# Design review: a minibinder for a Rikenellaceae META domain protein

The target is a META domain-containing protein from a Rikenellaceae bacterium.

Target sequence: MKRFLMAMIAAATVVACSTEQPTTLENTEWKLVELRGENSPAFAAEPDTFFFSLTEENGLTGVGACNRFFGNYRIGGLDTLMLSPMGMTQMACPNIELEDEFVKMLYEVNTYSIEGNRLVLFNEGEKVAEMEAVAEQK

Starting binder: SDLDRMERDLERALEEIRREGDRELERMVRANLREVRRLRREEARAARRGRRGRPPPRYRMLNGLNQLEAMRNFLQ

Modelled complex:
């Protein structure tokens, strides 16, 4: 929308264009908060772990406990989502069992909802995970 | 190498999907194929630049080709 730019123009050249939007499923880094109803200290132990992002080209990327993975996603209808991790590095590290559970959960997702900066993931109506948008700028 | 095997598997899957005419599944496989090819080229560049004696990271295919069939059903 062109008119909200006028209010911002005085401050303006800092705005990364007209794209300040509510949190969206795509192009947001989603950090794991809760997995299958459980909250583990491991999820918050390191900032660049247990997260994924969805890109505009149907790409899925992320990190479990220590292993980077990539794959696909697909959105359908208003709230359908399918995630498909396809490849992953193969390192041993603490919390590898939670990494396996995180990746397994991603395969199970078929719907989602977003409220504010929170993404909730479901399998056939059952919540399987909650994610939180990483609000950090570069 | 692991990435060479992944690429071949994805190329074969892509050919099968194209014969069936599933454009959305084709797009997904192409995205993965692009990523695998990028990683292969980065691996080759690292070897040429003299990361001497350091093996590249090992990769494994996750539930890849079976998951492609699930995504096809999801689209129906």

All structures here are models, and every effect on binding is predicted from them rather than measured.

## Round 1: Y59M

For Y59M, the model expects binding to rise. On the binder's short strand, Y59 rests against target T89, while methionine reaches both M88 and T89. Its flexible, nonpolar chain may fit this stretch more closely. The binder's second helix also gains contacts with target E57 and N58, although binder N63 and Q67 lose hydrogen bonds. This variant becomes the working design.

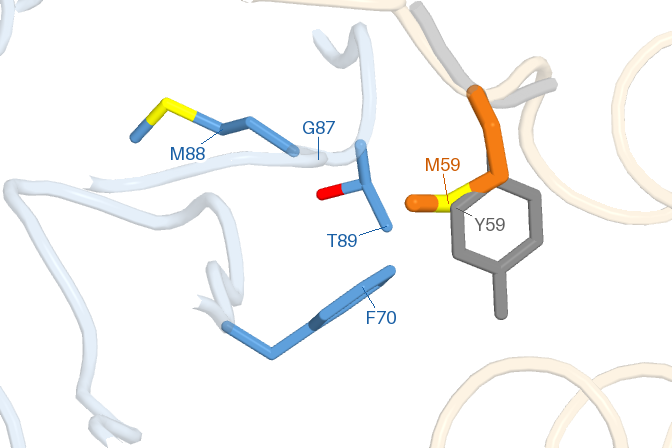
Y59M beside target F70, G87, M88 and T89, with the old side chain gray, the new one orange and target residues blue. Throughout, dashed lines are the polar contacts of just the one model drawn; some don't hold up in repeat predictions, and the text doesn't count them.

## Round 2: L62R

According to the prediction, the L62R variant binds much better than the working design. In the loop after the binder's strand, leucine covers target P85 through M88 and makes a backbone hydrogen bond with M86. With arginine the binder repositions: that bond moves to M88, and the side chain touches Q90 and forms salt bridges with target E99 and D100. Reaching this acidic patch plausibly helps, though the new pose may also contribute. L62R is carried forward.

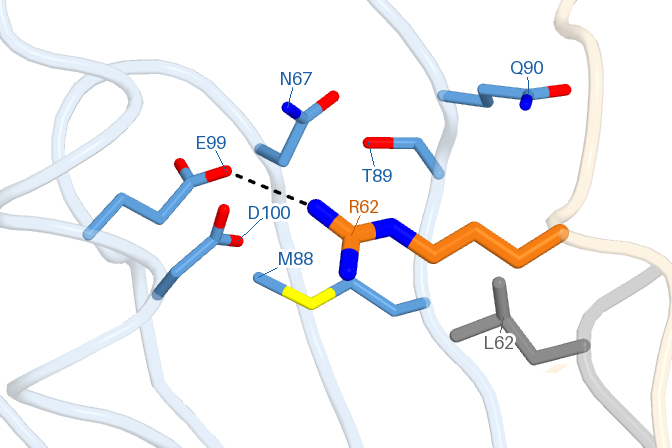
L62R near target M88, Q90, E99 and D100, with the old binder overlaid on the new pose.

## Round 3: N32S

Where N32S is made, predicted affinity drops sharply. From the binder's second helix, N32 hydrogen-bonds to target N72 and lies against F70, G71 and M86. Serine retains only F70, and is probably too short to supply the same polar link and close fit. The working design keeps N32.

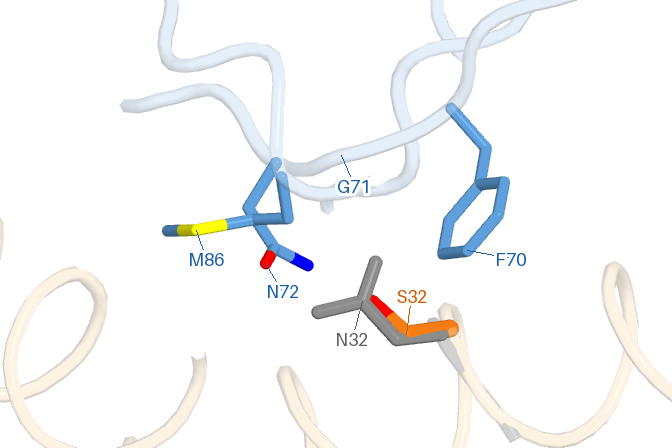
N32S with target F70, G71, N72 and M86.

## Round 4: R60I

Checked in silico, R60I looks like a major downgrade. Binder R60, on the strand, pairs its backbone with target Q90. Isoleucine pairs with M88 instead and leans against Q90, while the binder moves and its M61 loses target F70, M88 and T89. The altered strand pairing may cost this pose its fit, though the contacts do not show why isoleucine prompts it. R60 stays.

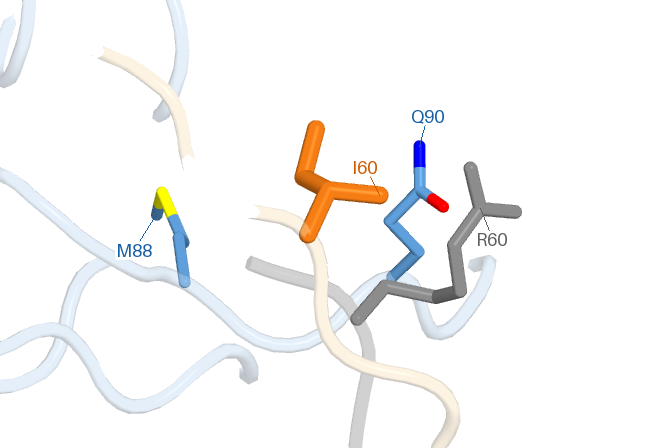
R60I beside target M88 and Q90, with the old binder overlaid on the new pose.

## Round 5: E35M, L39P, E42R and L75I

Carrying E35M, L39P, E42R and L75I, the modeled complex appears far less stable than with the working design. Binder M35 spreads beyond target T61 and F70 to G59 and L60, R42 finds salt bridges with target E29 and D48, and I75 makes a backbone hydrogen bond to target R74. But P39 gives up leucine's contact with F70, and the binder settles differently. Proline inside a helix is a natural suspect, though no change is isolated. None is kept.

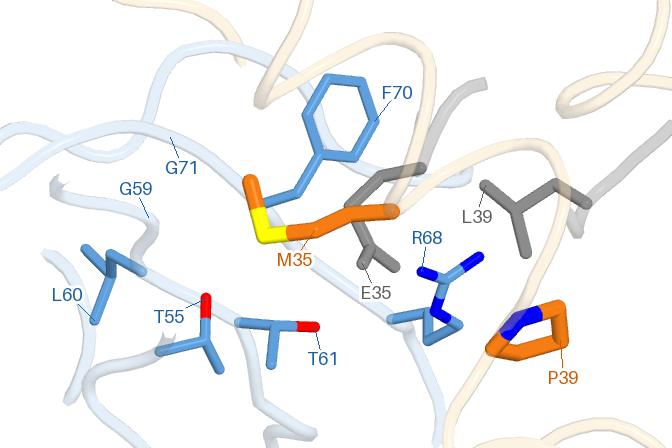
E35M and L39P near target G59, L60, T61, R68 and F70.

## Round 6: Q67A

With Q67A in place, the binder is predicted to underperform the working design. Q67, on the binder's third helix, hydrogen-bonds to the backbone of target M86. Alanine cannot make that side-chain bond and has no lasting contact with the target, which likely accounts for some of the loss. Q67 is retained.

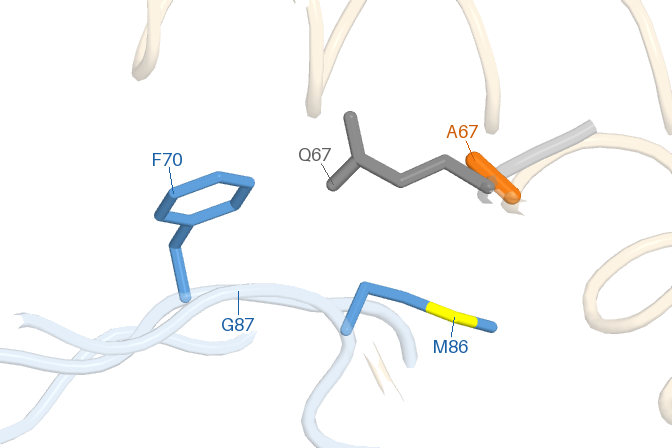
Q67A near target F70, M86 and G87.

## Round 7: E42Q, R62M, F74W and L75M

For E42Q, R62M, F74W and L75M together, the model expects binding to fall steeply. In a rearranged complex, binder M62 trades the salt bridges with target E99 and D100 for the surface around P85 to M88 and Y107. Binder W74 keeps target R74 and M82 and adds T80 and L81, but loses phenylalanine's contacts with N72, Y73, L83, S84 and M86. Binder M75 touches target G76, and Q42 stays clear. The blame cannot be divided among these changes, and all are dropped.

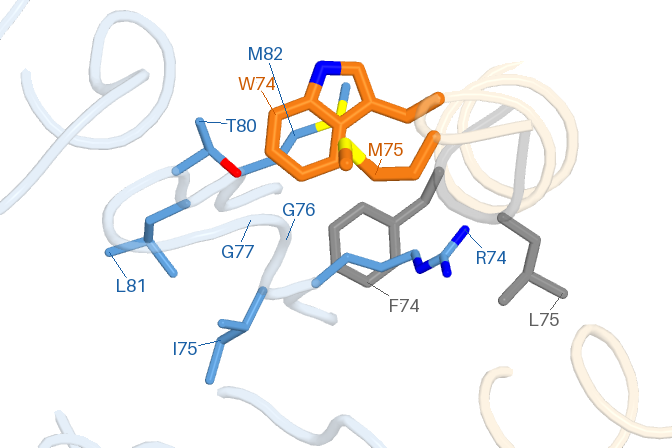
F74W and L75M near target R74, G76, T80, L81 and M82, with the old binder overlaid on the new pose.

## Round 8: F74Y

According to the prediction, the F74Y variant binds much worse than the working design. Near the binder's C terminus, F74 lies across target N72 to R74, M82 to S84, and M86. Tyrosine touches only M82, and the binder reorients. The added hydroxyl may be hard to accommodate where the plain ring fits snugly. F74 stays.

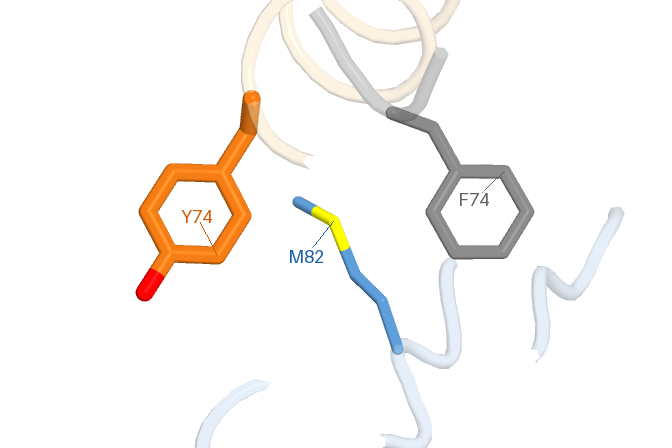
F74Y beside target M82, with the old binder overlaid on the new pose.

## Round 9: R30K

Where R30K is made, computed affinity falls a long way. R30, on the binder's second helix, forms a salt bridge with target E57. Lysine has the same charge but makes no persistent contact, and neighboring binder A31 also loses E57. This pose seems to need arginine's longer reach or its broad hydrogen-bonding head. The change is rejected.

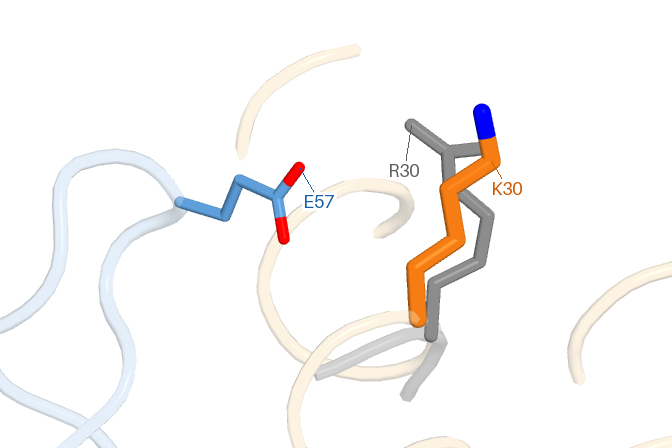
R30K and target E57.

## Round 10: R30F, N32Q, L39Q and E42N

Checked in silico, the combination of R30F, N32Q, L39Q and E42N looks like a severe downgrade. The model cannot place this variant reliably, so there are no new contacts to read. The changes alter binder residues that met target E57, N72, F70 and R68, all from the second helix. Disturbing so much of one face may be the problem, but no single cause emerges. The working design is unchanged.

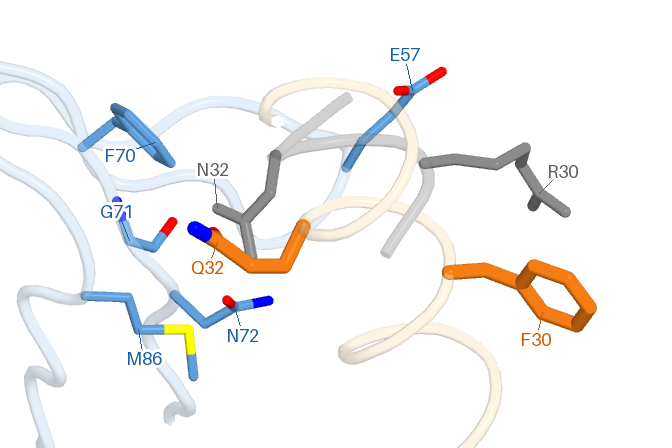
N32Q and R30F with target E57, F70, N72 and M86.

## Round 11: E24W, M59W, R62L and N63T

Carrying E24W, M59W, R62L and N63T, the modeled complex appears more stable than with the working design. Binder M59, which has had no consistent contact since round 2, becomes a tryptophan spanning target R68, F70 and G87 to T89. Binder W24 lies against target R74, which glutamate only grazed, and T63 newly meets target M86. The restored L62 again covers target P85 to M88 and pairs its backbone with M86.

The binder adopts a different pose, giving up its salt bridges from position 62 to E99 and D100 and from R30 to E57. Broader nonpolar contact may outweigh them, though the gain belongs to the set as a whole. All four changes enter the working design.

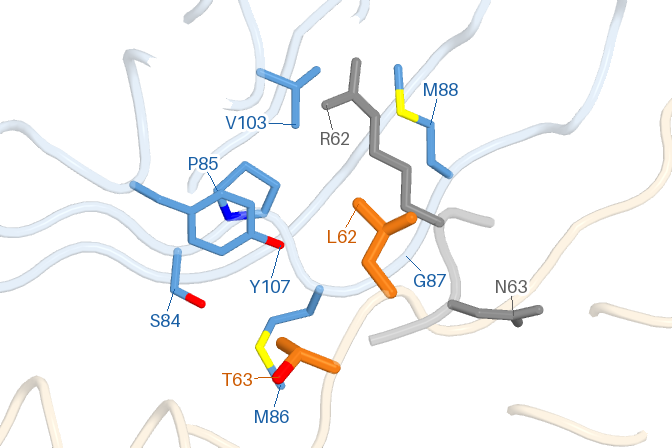
R62L and N63T near target P85, M86, G87, M88 and Y107, with the old binder overlaid on the new pose.

## Round 12: N32R

With N32R in place, the binder is expected to trail the working design. Like asparagine, arginine hydrogen-bonds to target N72, and it also reaches G71, M86 and the backbone of E57 and N58. However, it leaves target F70, and binder M28 loses its backbone hydrogen bond to N72. The larger side chain may disturb the helix's seating despite its extra contacts. N32 remains.

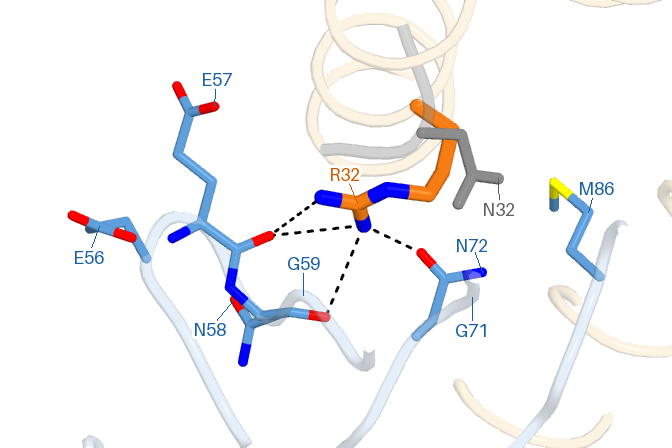
N32R with target E57, N58, G71, N72 and M86.

## Round 13: M28Q, E42K, W59Y and F74I

For M28Q, E42K, W59Y and F74I, the model expects a large fall in binding. Binder Y59 keeps only target T89 from tryptophan's wide footprint, and K42 loses glutamate's salt bridge with target R68. Binder Q28 adds a hydrogen bond to target N72 but leaves N58, while I74 touches target M82 just as phenylalanine now does. The losses at 59 and 42 are plausible causes, though neither is tested alone here. The set is discarded.

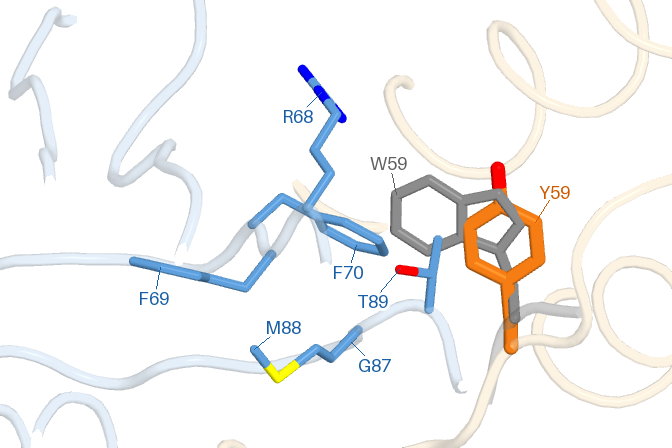
W59Y near target R68, F70, G87, M88 and T89.

## Round 14: R58I

According to the prediction, the R58I variant binds worse than the working design. In the loop leading into the binder's strand, both residues make a backbone hydrogen bond with target Q90, and isoleucine adds side-chain contact there. Binder P57 loses target M91, but the contacts otherwise offer little explanation. R58 is kept.

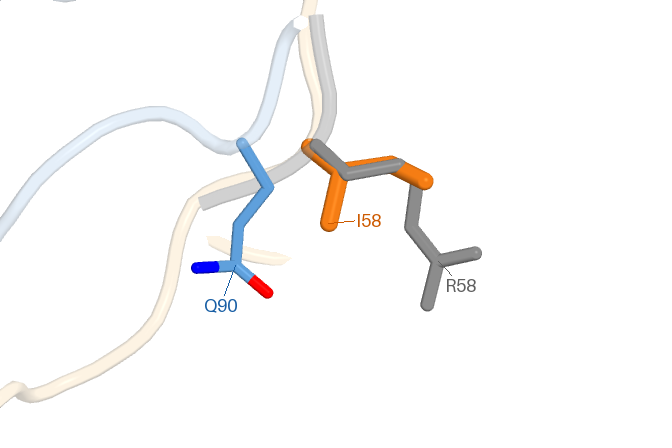
R58I beside target Q90.

## Round 15: W59N

Where W59N is made, predicted affinity drops steeply. The variant has no trustworthy modeled position on the target. A small polar amide is unlikely to replace an indole that bridges target R68, F70 and G87 to T89. This single change supports the view that binder W59 anchors the current pose, and tryptophan stays.

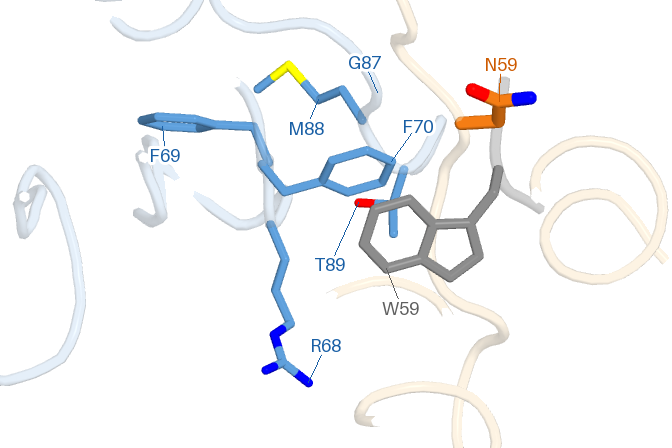
W59N near target R68, F70, M88 and T89, with the variant overlaid on the earlier design's pose.

## Round 16: E35K

Checked in silico, E35K looks like a downgrade. On the binder's second helix, E35 rests against target T61 and F70. Lysine keeps only F70, and binder M28 loses its backbone hydrogen bond to target N72. E35 has no salt bridge to lose, so a poorer fit is a reasonable reading, although a charge effect cannot be excluded. E35 is retained.

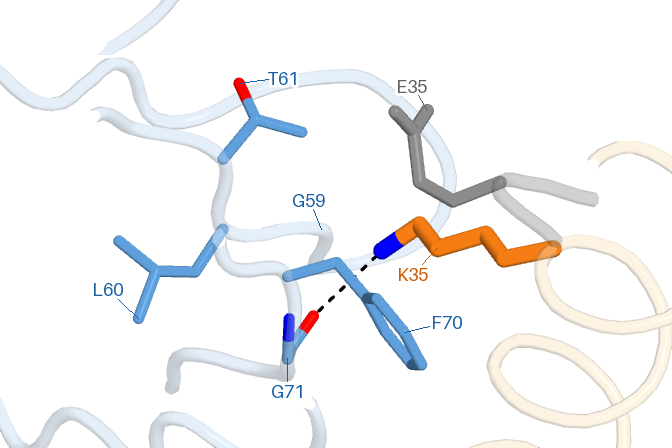
E35K with target T61 and F70.

## Round 17: R34D, V36M, R38Q and R58N

Carrying R34D, V36M, R38Q and R58N, the predicted complex appears much less stable than with the working design. No dependable binding arrangement emerges. In the working design, binder R34 forms a salt bridge with target E57, V36 touches F70, R38 sits near the like-charged R68, and R58 pairs with Q90. Aspartate at 34 could repel E57, but the individual effects are unknown, including any benefit of neutralizing R38. None is adopted.

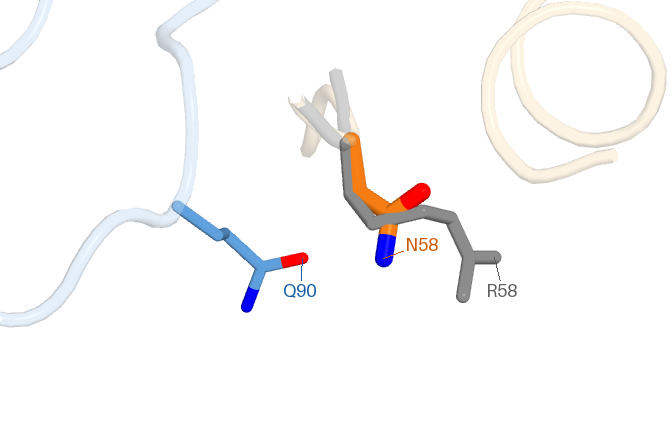
R58N and target Q90.

## Round 18: N32M

With N32M in place, the binder is predicted to fall short of the working design. Methionine keeps target F70 and adds M86, but cannot reproduce asparagine's hydrogen bond to target N72. Since serine and arginine also fare worse, binder position 32 seems to need both a polar group and the right length. N32 stays.

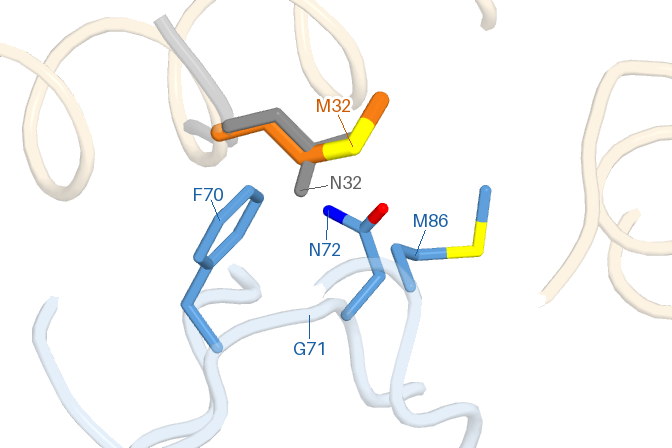
N32M with target F70, N72 and M86.

## What this target wants from a binder

The best design is the one from round 11. It differs from the start by E24W, Y59W and N63T, has a confidently modeled interface, and is predicted to bind far better.

Final binder: SDLDRMERDLERALEEIRREGDRWLERMVRANLREVRRLRREEARAARRGRRGRPPPRWRMLTGLNQLEAMRNFLQ

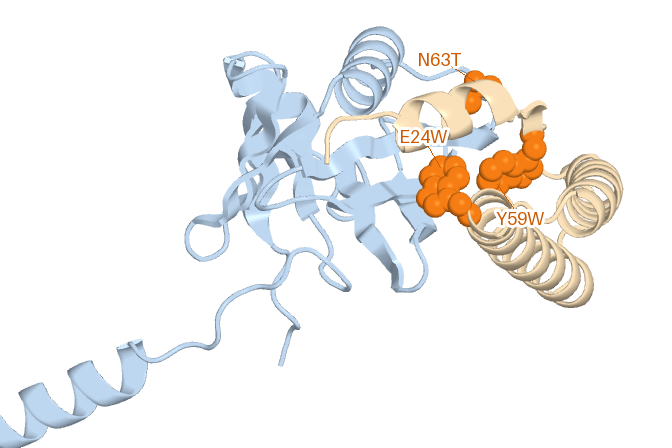
The final complex, with the target pale blue, the binder pale orange and the side chains that differ from the start as orange spheres.

The predictions favor a binder strand that pairs with the target's M86 to Q90 stretch, here through the backbones of binder R58, R60 and L62. Isoleucine at 58 or 60 is disfavored. Position 59 does best as a large nonpolar residue, with tryptophan joining target F70 to G87, M88 and T89. The choice at 62 depends on the pose: arginine serves when it reaches target E99 and D100, and leucine serves alongside W59.

Along the second helix, the models favor asparagine at 32 facing target N72, and glutamate over lysine at 35. Binder V36 and L39 supply nonpolar contact with target F70. Complementary charges flank them, binder R34 with target E57 and binder E42 with target R68, and binder W24 covers target R74, although none of these is tested alone. In the earlier pose, the predictions also prefer arginine at 30, glutamine at 67 and phenylalanine at 74.

The predictions argue against a small polar residue at 59, against resizing N32, and, less certainly, against proline within the second helix. Conservative swaps deserve caution too, since R30K and F74Y both carry large predicted costs. Extra contacts at one position are no guarantee of better predicted binding when neighboring residues lose theirs.